# Substitutions in a minibinder against a nuclear transport factor 2 family protein

The target is a nuclear transport factor 2 family protein from Pseudomonadota: MNVQDHTAIAELAQTYFDALYEGDAAKFEAIFHADGYLHSNGGNAYAHMDVPTYLNVVRNREAPAARGEARADEVLGISFLSPTLAILTTREVFLPKLFTDVLVVVKFGDDWKIVSKAWDFTMIDQK

The starting design is a 90-residue minibinder: GKKPFRAYFDIKQFTKEQREELADVVLEKAGIKSDKRREELLKVLNKYGELSDGIKVIIRISSEDGKLTAQVREEDLKTGERKEETVKID

Co-folded model of the target and the binder:
Amino acid sequence: MNVQDHTAIAELAQTYFDALYEGDAAKFEAIFHADGYLHSNGGNAYAHMDVPTYLNVVRNREAPAARGEARADEVLGISFLSPTLAILTTREVFLPKLFTDVLVVVKFGDDWKIVSKAWDFTMIDQK
Amino acid sequence: GKKPFRAYFDIKQFTKEQREELADVVLEKAGIKSDKRREELLKVLNKYGELSDGIKVIIRISSEDGKLTAQVREEDLKTGERKEETVKID
């Protein structure tokens, strides 16, 4: 692991959280590979979509920021598996759910892009 | 041109030499030219980068309007116990 690559993923994590909170499809587009894929069986309901579909979902949903939700973002870990392959694990609140994400991040030239996202969630107290 | 900088670092993955390099990278991105602040930042990075193997540490470094802070989150991998503190790098 070198400092520049770790720093790139460190900044990518912040951008990812900002994109989620703000509902900013452009920020997601900047950090996801265009051919990336997302999937989950959270709540025992299988979901899957490509990045272009996800960007449209983001554009058409109400963002947590628009609802004034409190922000609770967390990086659980960054693991370099090779010079060009890393795993970024995260946790974030998008009420009424607490999400745990696994992000597969791959280096293309000088850029790191998310090529795959899988997630699960738990329900959190809404009082 | 200086701009806001925010990033999450898994600091225990860094060697001592890499933490010195990271301090320089952070200050450059934050637009800060201060030997004192570099020294204070490096003290924080070393302190948490050298915690025992049973402790996981993520540091969120934030810079805005010349203010530099480190939000440190620790997790004891055996117990799952967590603690968090914020350190200002003046």
């Amino acid at each position: 692991m070198n400092v520049q690559d770790h720093t790139a993923i460190a900044e990518l994590a912040q951008t990812y959280f900002d994109a989620l909170y703000e509902g900013d499809a452009a920020k997601f587009e900047a950090i996801f590979h265009a051919d990336g894929y997302l999937h989950s069986n959270g709540g025992n309901a299988y979901a899957h979509m490509d990045v272009p579909t996800y960007l449209n979902v983001v554009r058409n949903r109400e963002a947590p920021a628009a609802r004034g939700e409190a922000r609770a973002d967390e990086v659980l870990g960054i693991s370099f598996l090779s010079p060009t392959l890393a795993i970024l694990t995260t946790r974030e609140v998008f009420l009424p759910k607490l999400f745990t994400d696994v992000l597969v991040v791959v280096k293309f030239g000088d850029d790191w892009k998310i090529v795959s996202k899988a997630w699960d969630f738990t329900m959190i107290d809404q009082k | 041109g200086k701009k806001p900088f925010r990033a999450y670092f898994d600091i225990k993955q860094f060697t001592k030499e890499q933490r010195e390099e990271l301090a320089d990278v952070v200050l450059e991105k934050a637009g800060i030219k201060s030997d004192k602040r570099r020294e204070e930042l490096l003290k924080v990075l070393n302190k948490y980068g050298e915690l025992s193997d049973g402790i996981k540490v993520i540091i969120r470094i934030s810079s805005e309007d010349g203010k530099l802070t480190a939000q440190v989150r620790e997790e004891d991998l055996k117990t799952g116990e967590r603690k968090e503190e914020t350190v200002k790098i003046d």

The site on the target combines the N-terminal Met1 and Asn2, a helical face running from Val3 to Phe17, and a stretch of mostly strand from Asp73 to Phe80, with Arg91 nearby. The binder lays its first strand along the helical face, while the following loop and helix cover the target's N-terminal end. Other binder strands reach target Glu74, Val75 and Leu76.

All structures and binding outcomes here are computed predictions, with no affinity measurements behind them. Each step changes the binder and compares the variant with the parent, the best design up to that point.

## Step 1: Arg82Glu

Once Arg82Glu is in the sequence, predicted affinity is much lower. Binder Arg82, on the fourth strand, forms a salt bridge with target Glu74 despite lying near the positive Arg91. Glutamate gives up that bridge and only grazes Arg91, while binder Tyr8 loses its backbone hydrogen bond to target Ala10. Pairing with Glu74 appears to outweigh any repulsion from Arg91. The starting design remains the parent.

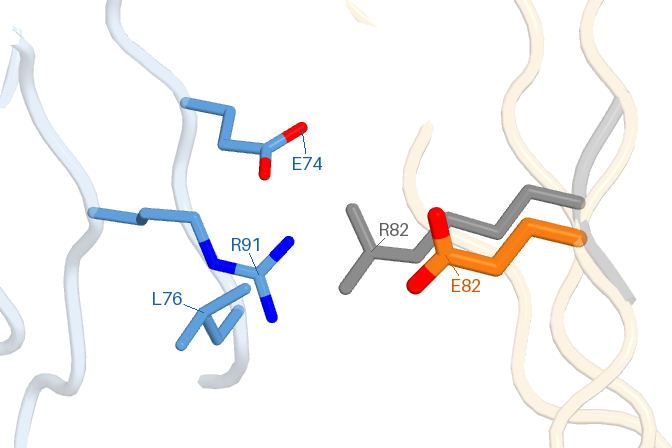
Arg82Glu beside target Glu74, Leu76 and Arg91, with the old side chain gray, the new one orange and target residues blue. In every panel, a dashed line is a polar contact in that particular model; the text follows the consensus of the predictions, so the two can differ.

## Step 2: Phe9Leu and Glu21Gln

Phe9Leu with Glu21Gln may make the binder far less potent than the parent. Binder Phe9, on the first strand, rests against target Thr7 and Ala10, whereas leucine only brushes His6. In the binder's helix, Gln21 retains little of the glutamate's contact with target Val3. A flat ring may cover the target helix better than a branched chain, but either substitution could be responsible. Neither is kept.

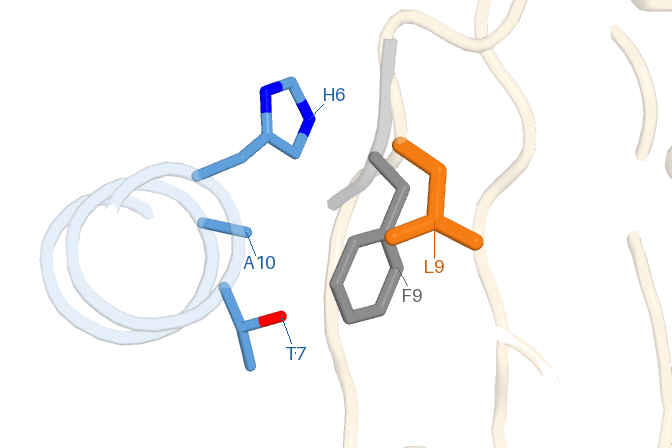
Phe9Leu with target His6, Thr7 and Ala10.

## Step 3: Arg6Lys

For Arg6Lys, the prediction is that binding goes up. Both residues are long and positive, and both lie against target Gln14 from the binder's first strand. Elsewhere, binder Gln13 loses contact with target His6, so the contacts do not explain the gain. The Lys6 variant becomes the parent.

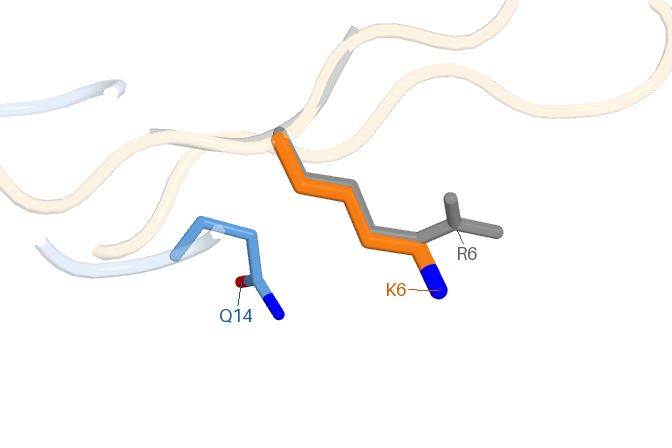
Arg6Lys with target Gln14.

## Step 4: Phe5Leu and Arg82Trp

The variant with Phe5Leu and Arg82Trp is predicted to engage the target less strongly than the parent. Binder Leu5 still sits against target Glu11, as phenylalanine does. Trp82, however, finds no lasting contact and cannot form the salt bridge with target Glu74. Given step 1, the missing bridge is the likelier cause, though Leu5 may contribute. Both are discarded.

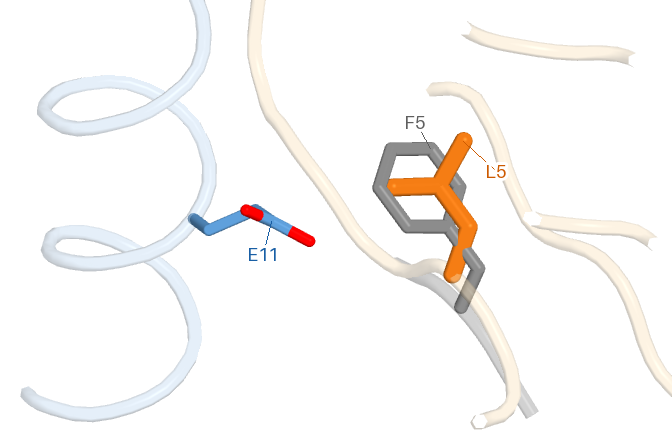
Phe5Leu with target Glu11.

## Step 5: Ile58Met and Arg82Tyr

With Ile58Met and Arg82Tyr in place, computed affinity is lower. On the binder's second strand, methionine preserves the isoleucine's nonpolar contact with target Val75. Tyr82 makes no stable contact, and binder Tyr8 shifts from target Ala10 and Gln14 toward Asp73 and Glu74. The result again fits a need for positive charge at position 82, although a cost from Met58 cannot be excluded. The parent stands.

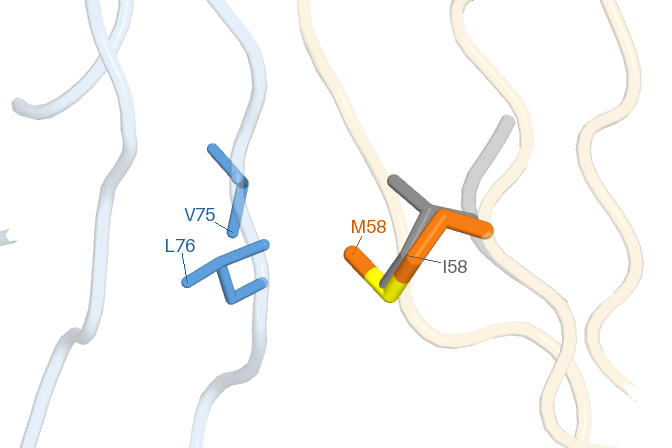
Ile58Met with target Val75 and Leu76.

## Step 6: Phe5Tyr and Tyr8Trp

Phe5Tyr with Tyr8Trp may render the binder more potent than the parent. Binder Tyr5 stays against target Glu11 and adds a hydrogen bond to it, as its hydroxyl group allows. Binder Trp8 keeps the tyrosine's backbone bond to target Ala10 and its contacts with Gln14, Phe17 and Val75. It also reaches Ala13, Asp73 and Glu74, and hydrogen-bonds to Gln14.

The larger indole ring seems well suited to spanning the target's helix and strand, but the gain cannot be divided between the substitutions. Both enter the parent.

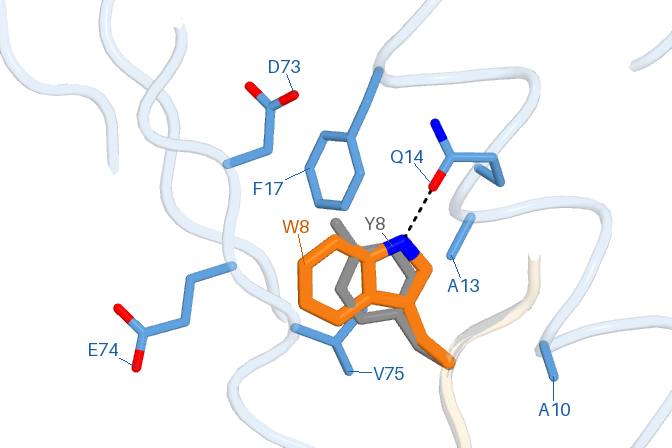
Tyr8Trp with target Ala10, Ala13, Gln14, Phe17, Asp73, Glu74 and Val75.

## Step 7: Phe14Leu

For Phe14Leu, predicted binding is essentially flat. From the binder's loop, Phe14 covers target Met1, Val3 and His6. Leucine lets go of Val3 but keeps the others, while binder Ile58 picks up target Leu76. A smaller hydrophobic side chain appears adequate here. With no clear gain, the parent retains Phe14.

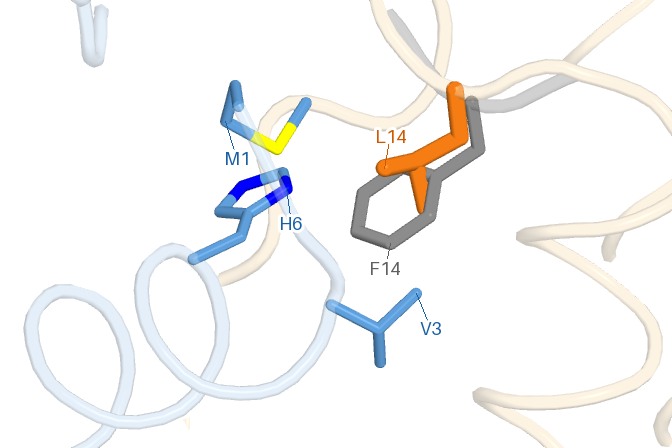
Phe14Leu with target Met1, Val3 and His6.

## Step 8: Phe9Tyr and Lys56Gln

The variant with Phe9Tyr and Lys56Gln is expected to engage the target more strongly than the parent. Binder Tyr9 keeps the ring against target Thr7 and Ala10, extends to His6 and hydrogen-bonds to Thr7. On the binder's second strand, Gln56 maintains the lysine's hydrogen bond to the backbone of target Leu76.

Binder Arg73 also trades a bond to the backbone of target Asp73 for one to the backbone of Val75 and a salt bridge with Glu74. Any of these changes could contribute, and both substitutions are carried forward.

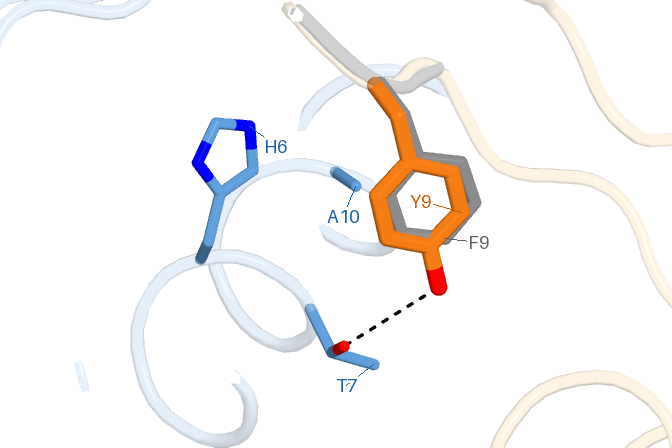
Phe9Tyr with target His6, Thr7 and Ala10.

## Step 9: Ala7Gly and Gln56Met

Once Ala7Gly and Gln56Met are introduced, predicted affinity is lower. Binder Ala7 fits against target Ala10 and Glu11, but glycine scarcely reaches Ala10. Met56 loses the glutamine's hydrogen bond to the backbone of target Leu76 and makes little contact in its place. Each substitution removes an interaction, so this comparison alone cannot assign the loss. The parent is unchanged.

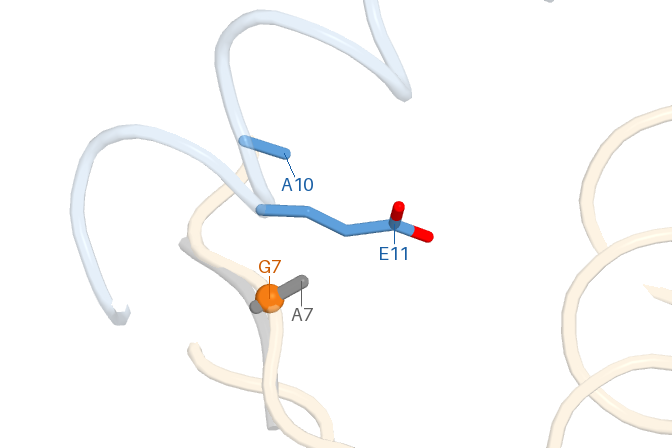
Ala7Gly with target Ala10 and Glu11.

## Step 10: Ala7Gly

Ala7Gly alone may leave the binder far less potent than the parent. Contact with target Ala10 and Glu11 fades. Hydrogen bonds from binder Tyr9 to target Thr7 and from binder Asp10 to the backbone of target Ile78 also disappear. The alanine methyl probably fills a small space, and glycine's flexibility may loosen the strand as well. Glycine is thus enough to account for the loss in step 9, and Ala7 stays.

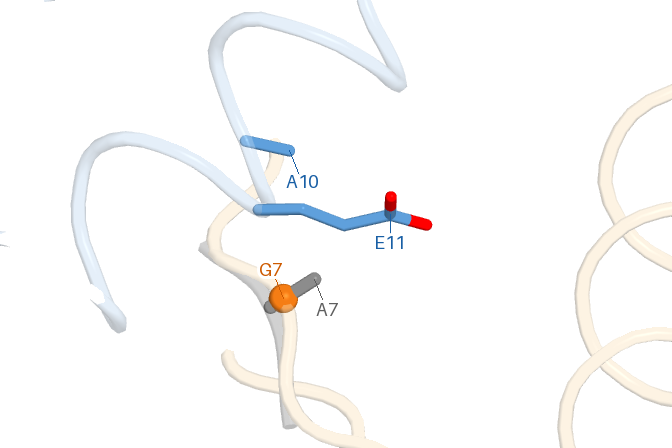
Ala7Gly as a single substitution, with target Ala10 and Glu11.

## Step 11: Gln13Asn and Lys29Phe

For Gln13Asn with Lys29Phe, predicted binding is sharply down. In the parent, Gln13 reaches from the loop to hydrogen-bond with the backbone of target Ile78, and Lys29 in the helix forms a salt bridge with target Glu11. Asparagine is shorter, and phenylalanine has no charge, so both interactions are plausibly at risk. The variant has no reliable modelled placement, which leaves its contacts unknown. It is set aside.

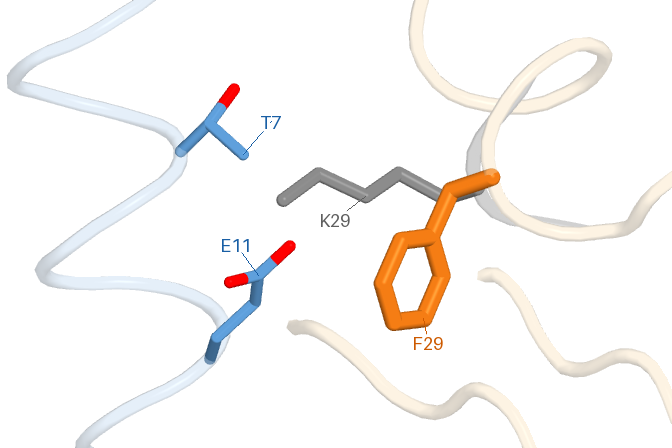
Lys29Phe with target Thr7 and Glu11, the variant overlaid on the parent's pose.

## Step 12: Asp10Asn and Arg60Leu

The variant with Asp10Asn and Arg60Leu is modelled to engage the target less strongly than the parent. Binder Asn10 keeps the aspartate's hydrogen bonds to target His6 and the Ile78 backbone, but no longer packs against Ile78. On the second strand, Leu60 cannot replace the arginine's hydrogen bond to target Gln14. Either lost interaction, or the removal of the charges, may matter. Neither substitution is retained.

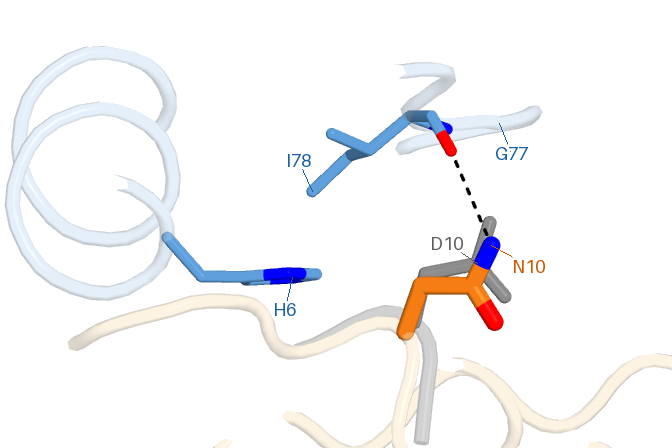
Asp10Asn with target His6, Gly77 and Ile78.

## Step 13: Arg73Trp

With Arg73Trp in the sequence, computed affinity is about unchanged. On the binder's third strand, tryptophan gives up the salt bridge with target Glu74 and the hydrogen bond to the Val75 backbone. Binder Tyr9 and Arg60 also lose their hydrogen bonds to the target, while Ile58 gains contact with target Leu76. The contacts do not readily explain this tolerance, although binder Arg82 still pairs with Glu74 and may suffice. The parent keeps Arg73.

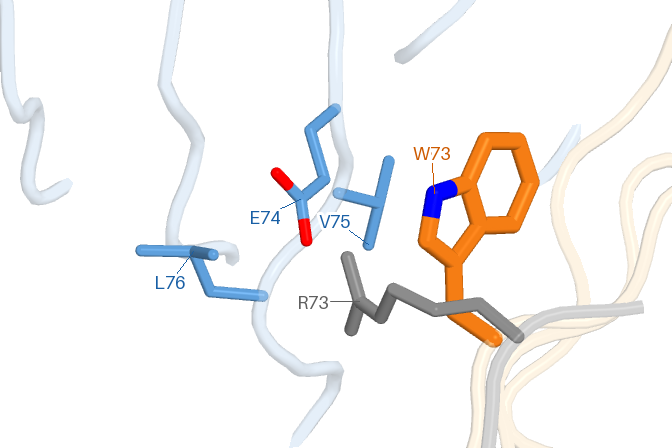
Arg73Trp with target Glu74, Val75 and Leu76.

## Step 14: Gln56Val

Gln56Val may leave the binder about as potent as the parent. Valine cannot make the glutamine's hydrogen bond to the backbone of target Leu76 and hardly meets that residue, but nearby binder Ile58 now packs against it. The bond therefore seems dispensable or readily compensated, consistent with glycine causing the loss in step 9. Gln56 remains.

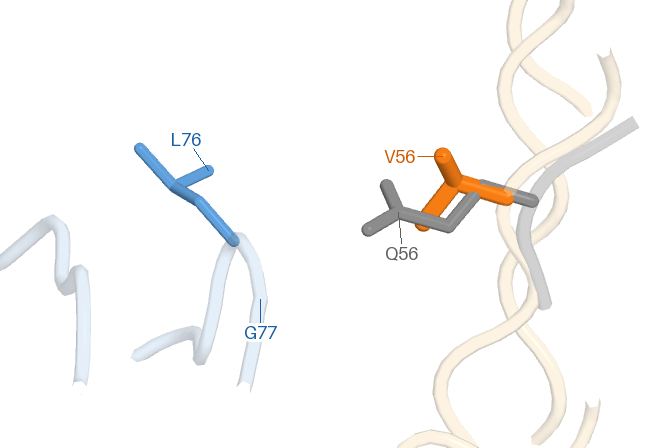
Gln56Val with target Leu76 and Gly77.

## Step 15: Trp8Phe and Tyr9Ile

For Trp8Phe with Tyr9Ile, the prediction is a steep fall in binding. Binder Phe8 retains only target Phe17 and Val75 from the tryptophan's broad footprint, losing the hydrogen bonds to Ala10 and Gln14. Ile9 touches target His6 but leaves Thr7 and Ala10. Binder Tyr5 also detaches from target Glu11, suggesting that the smaller side chains together unseat much of the first strand. The parent stands.

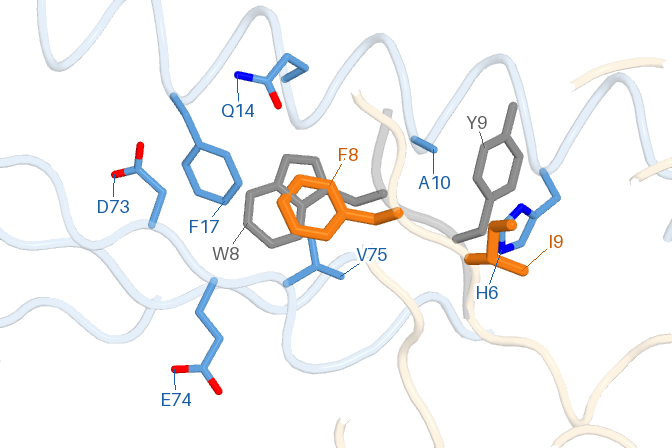
Trp8Phe and Tyr9Ile with target His6, Ala10, Gln14, Phe17, Asp73, Glu74 and Val75.

## Step 16: Phe14Asn and Glu21Tyr

The variant with Phe14Asn and Glu21Tyr is predicted to engage the target far less strongly than the parent. Binder Phe14 covers target Met1, Val3 and His6, while Glu21 lies against Val3 and hydrogen-bonds to Gln4. Polar asparagine may suit the largely nonpolar patch poorly, unlike leucine in step 7, and tyrosine may crowd Val3. Neither idea can be checked, because the model cannot place this variant with confidence. Both substitutions are dropped.

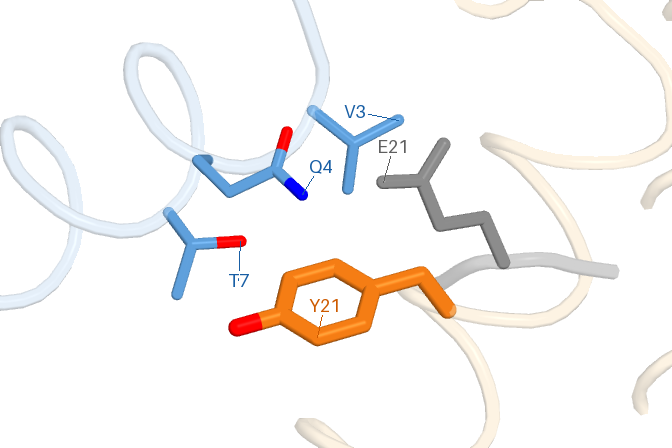
Glu21Tyr with target Val3, Gln4 and Thr7.

## Step 17: Ala7Met and Leu22Val

Once Ala7Met and Leu22Val are present, expected affinity is much lower. Binder Met7 adds target Thr7 to the alanine's contacts, and Val22 still meets target Val3 as leucine does. Yet binder Tyr5 loses target Glu11, and binder Lys6 loses target Gln14. Methionine may wedge that end of the strand away from the target, though valine, which favors helices less than leucine, could share the blame. The parent is retained.

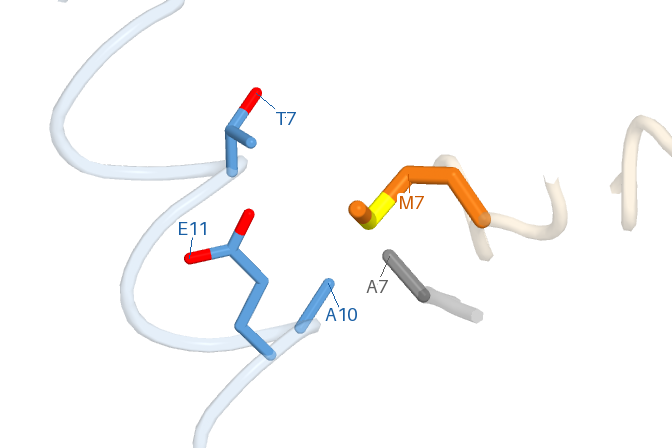
Ala7Met with target Thr7, Ala10 and Glu11.

## Step 18: Phe14Tyr and Gln18Lys

Phe14Tyr with Gln18Lys may render the binder far less potent than the parent. Binder Tyr14 keeps the phenylalanine's contacts and adds a hydrogen bond to target His6. In the helix, Lys18 stays against target Val3 but loses the glutamine's hydrogen bond to the Met1 backbone. That loss, or the cost of burying a hydroxyl, may matter, but the contacts do not fully explain so large a drop. Neither substitution is kept.

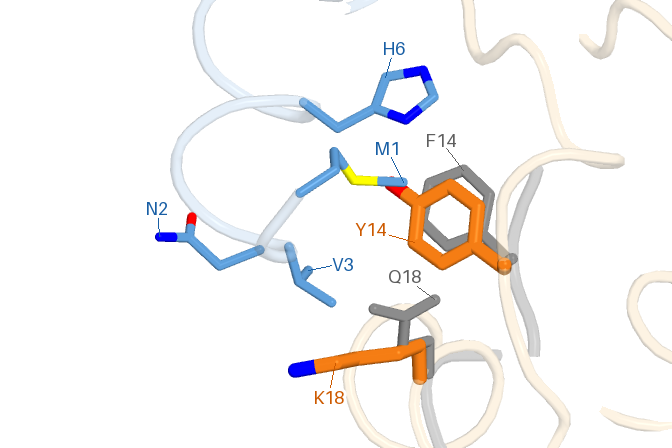
Phe14Tyr and Gln18Lys with target Met1, Asn2, Val3 and His6.

## Step 19: Gln18Glu and Glu21Asp

For Gln18Glu with Glu21Asp, computed binding is down. Both new residues still touch target Val3. However, binder Glu18 rests against target Met1 without bonding to its backbone, and the shorter Asp21 loses the hydrogen bond to target Gln4. As in step 18, the loss fits a role for the Gln18 amide, though neither step isolates it. The parent is unchanged.

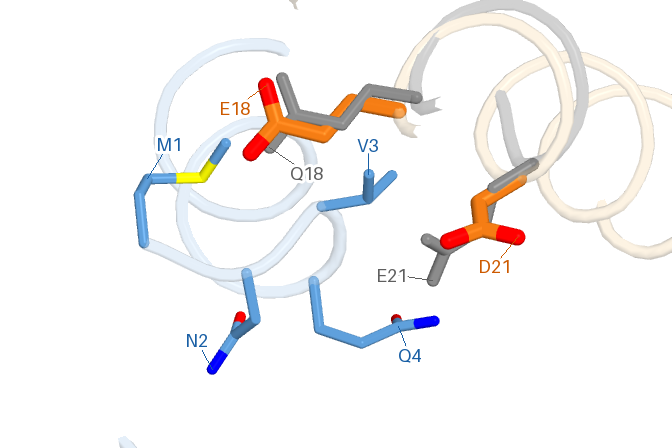
Gln18Glu and Glu21Asp with target Met1, Asn2, Val3 and Gln4.

## The final design

The best design is the one from step 8, carrying Phe5Tyr, Arg6Lys, Tyr8Trp, Phe9Tyr and Lys56Gln. It is predicted to bind far better than the starting design, and its interface is modelled with confidence.

Its sequence is: GKKPYKAWYDIKQFTKEQREELADVVLEKAGIKSDKRREELLKVLNKYGELSDGIQVIIRISSEDGKLTAQVREEDLKTGERKEETVKID

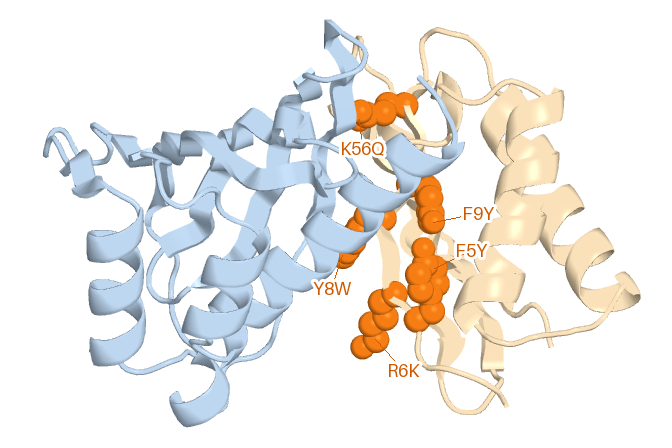
The final complex, with the target pale blue, the binder pale orange and side chains that differ from the start shown as orange spheres.

## What this target wants from a binder

The predictions favor a first strand fitted closely to the target helix. Binder position 8 suits tryptophan, which spans target Gln14, Phe17 and Val75. Positions 5 and 9 suit tyrosines that both pack and hydrogen-bond, against target Glu11 and Thr7 respectively. These aromatic preferences all come from paired substitutions. Lysine outperforms arginine at position 6, and position 7 favors alanine against target Ala10.

Around this strand, the predictions favor Arg82 opposite target Glu74 and a hydrophobic residue, phenylalanine or leucine, at position 14 over target Met1 and His6. Binder Asp10, Gln13, Gln18, Glu21, Lys29 and Arg60 supply polar contacts worth preserving, although none is tested alone. Positions 56 and 73 are more tolerant, accepting valine and tryptophan with little predicted change.

The clearest things to avoid are glycine at position 7 and a charge reversal at position 82. Less directly, the predictions argue against a long side chain at 7, uncharged aromatics at 82, smaller side chains at 8 and 9, and added polarity at 14.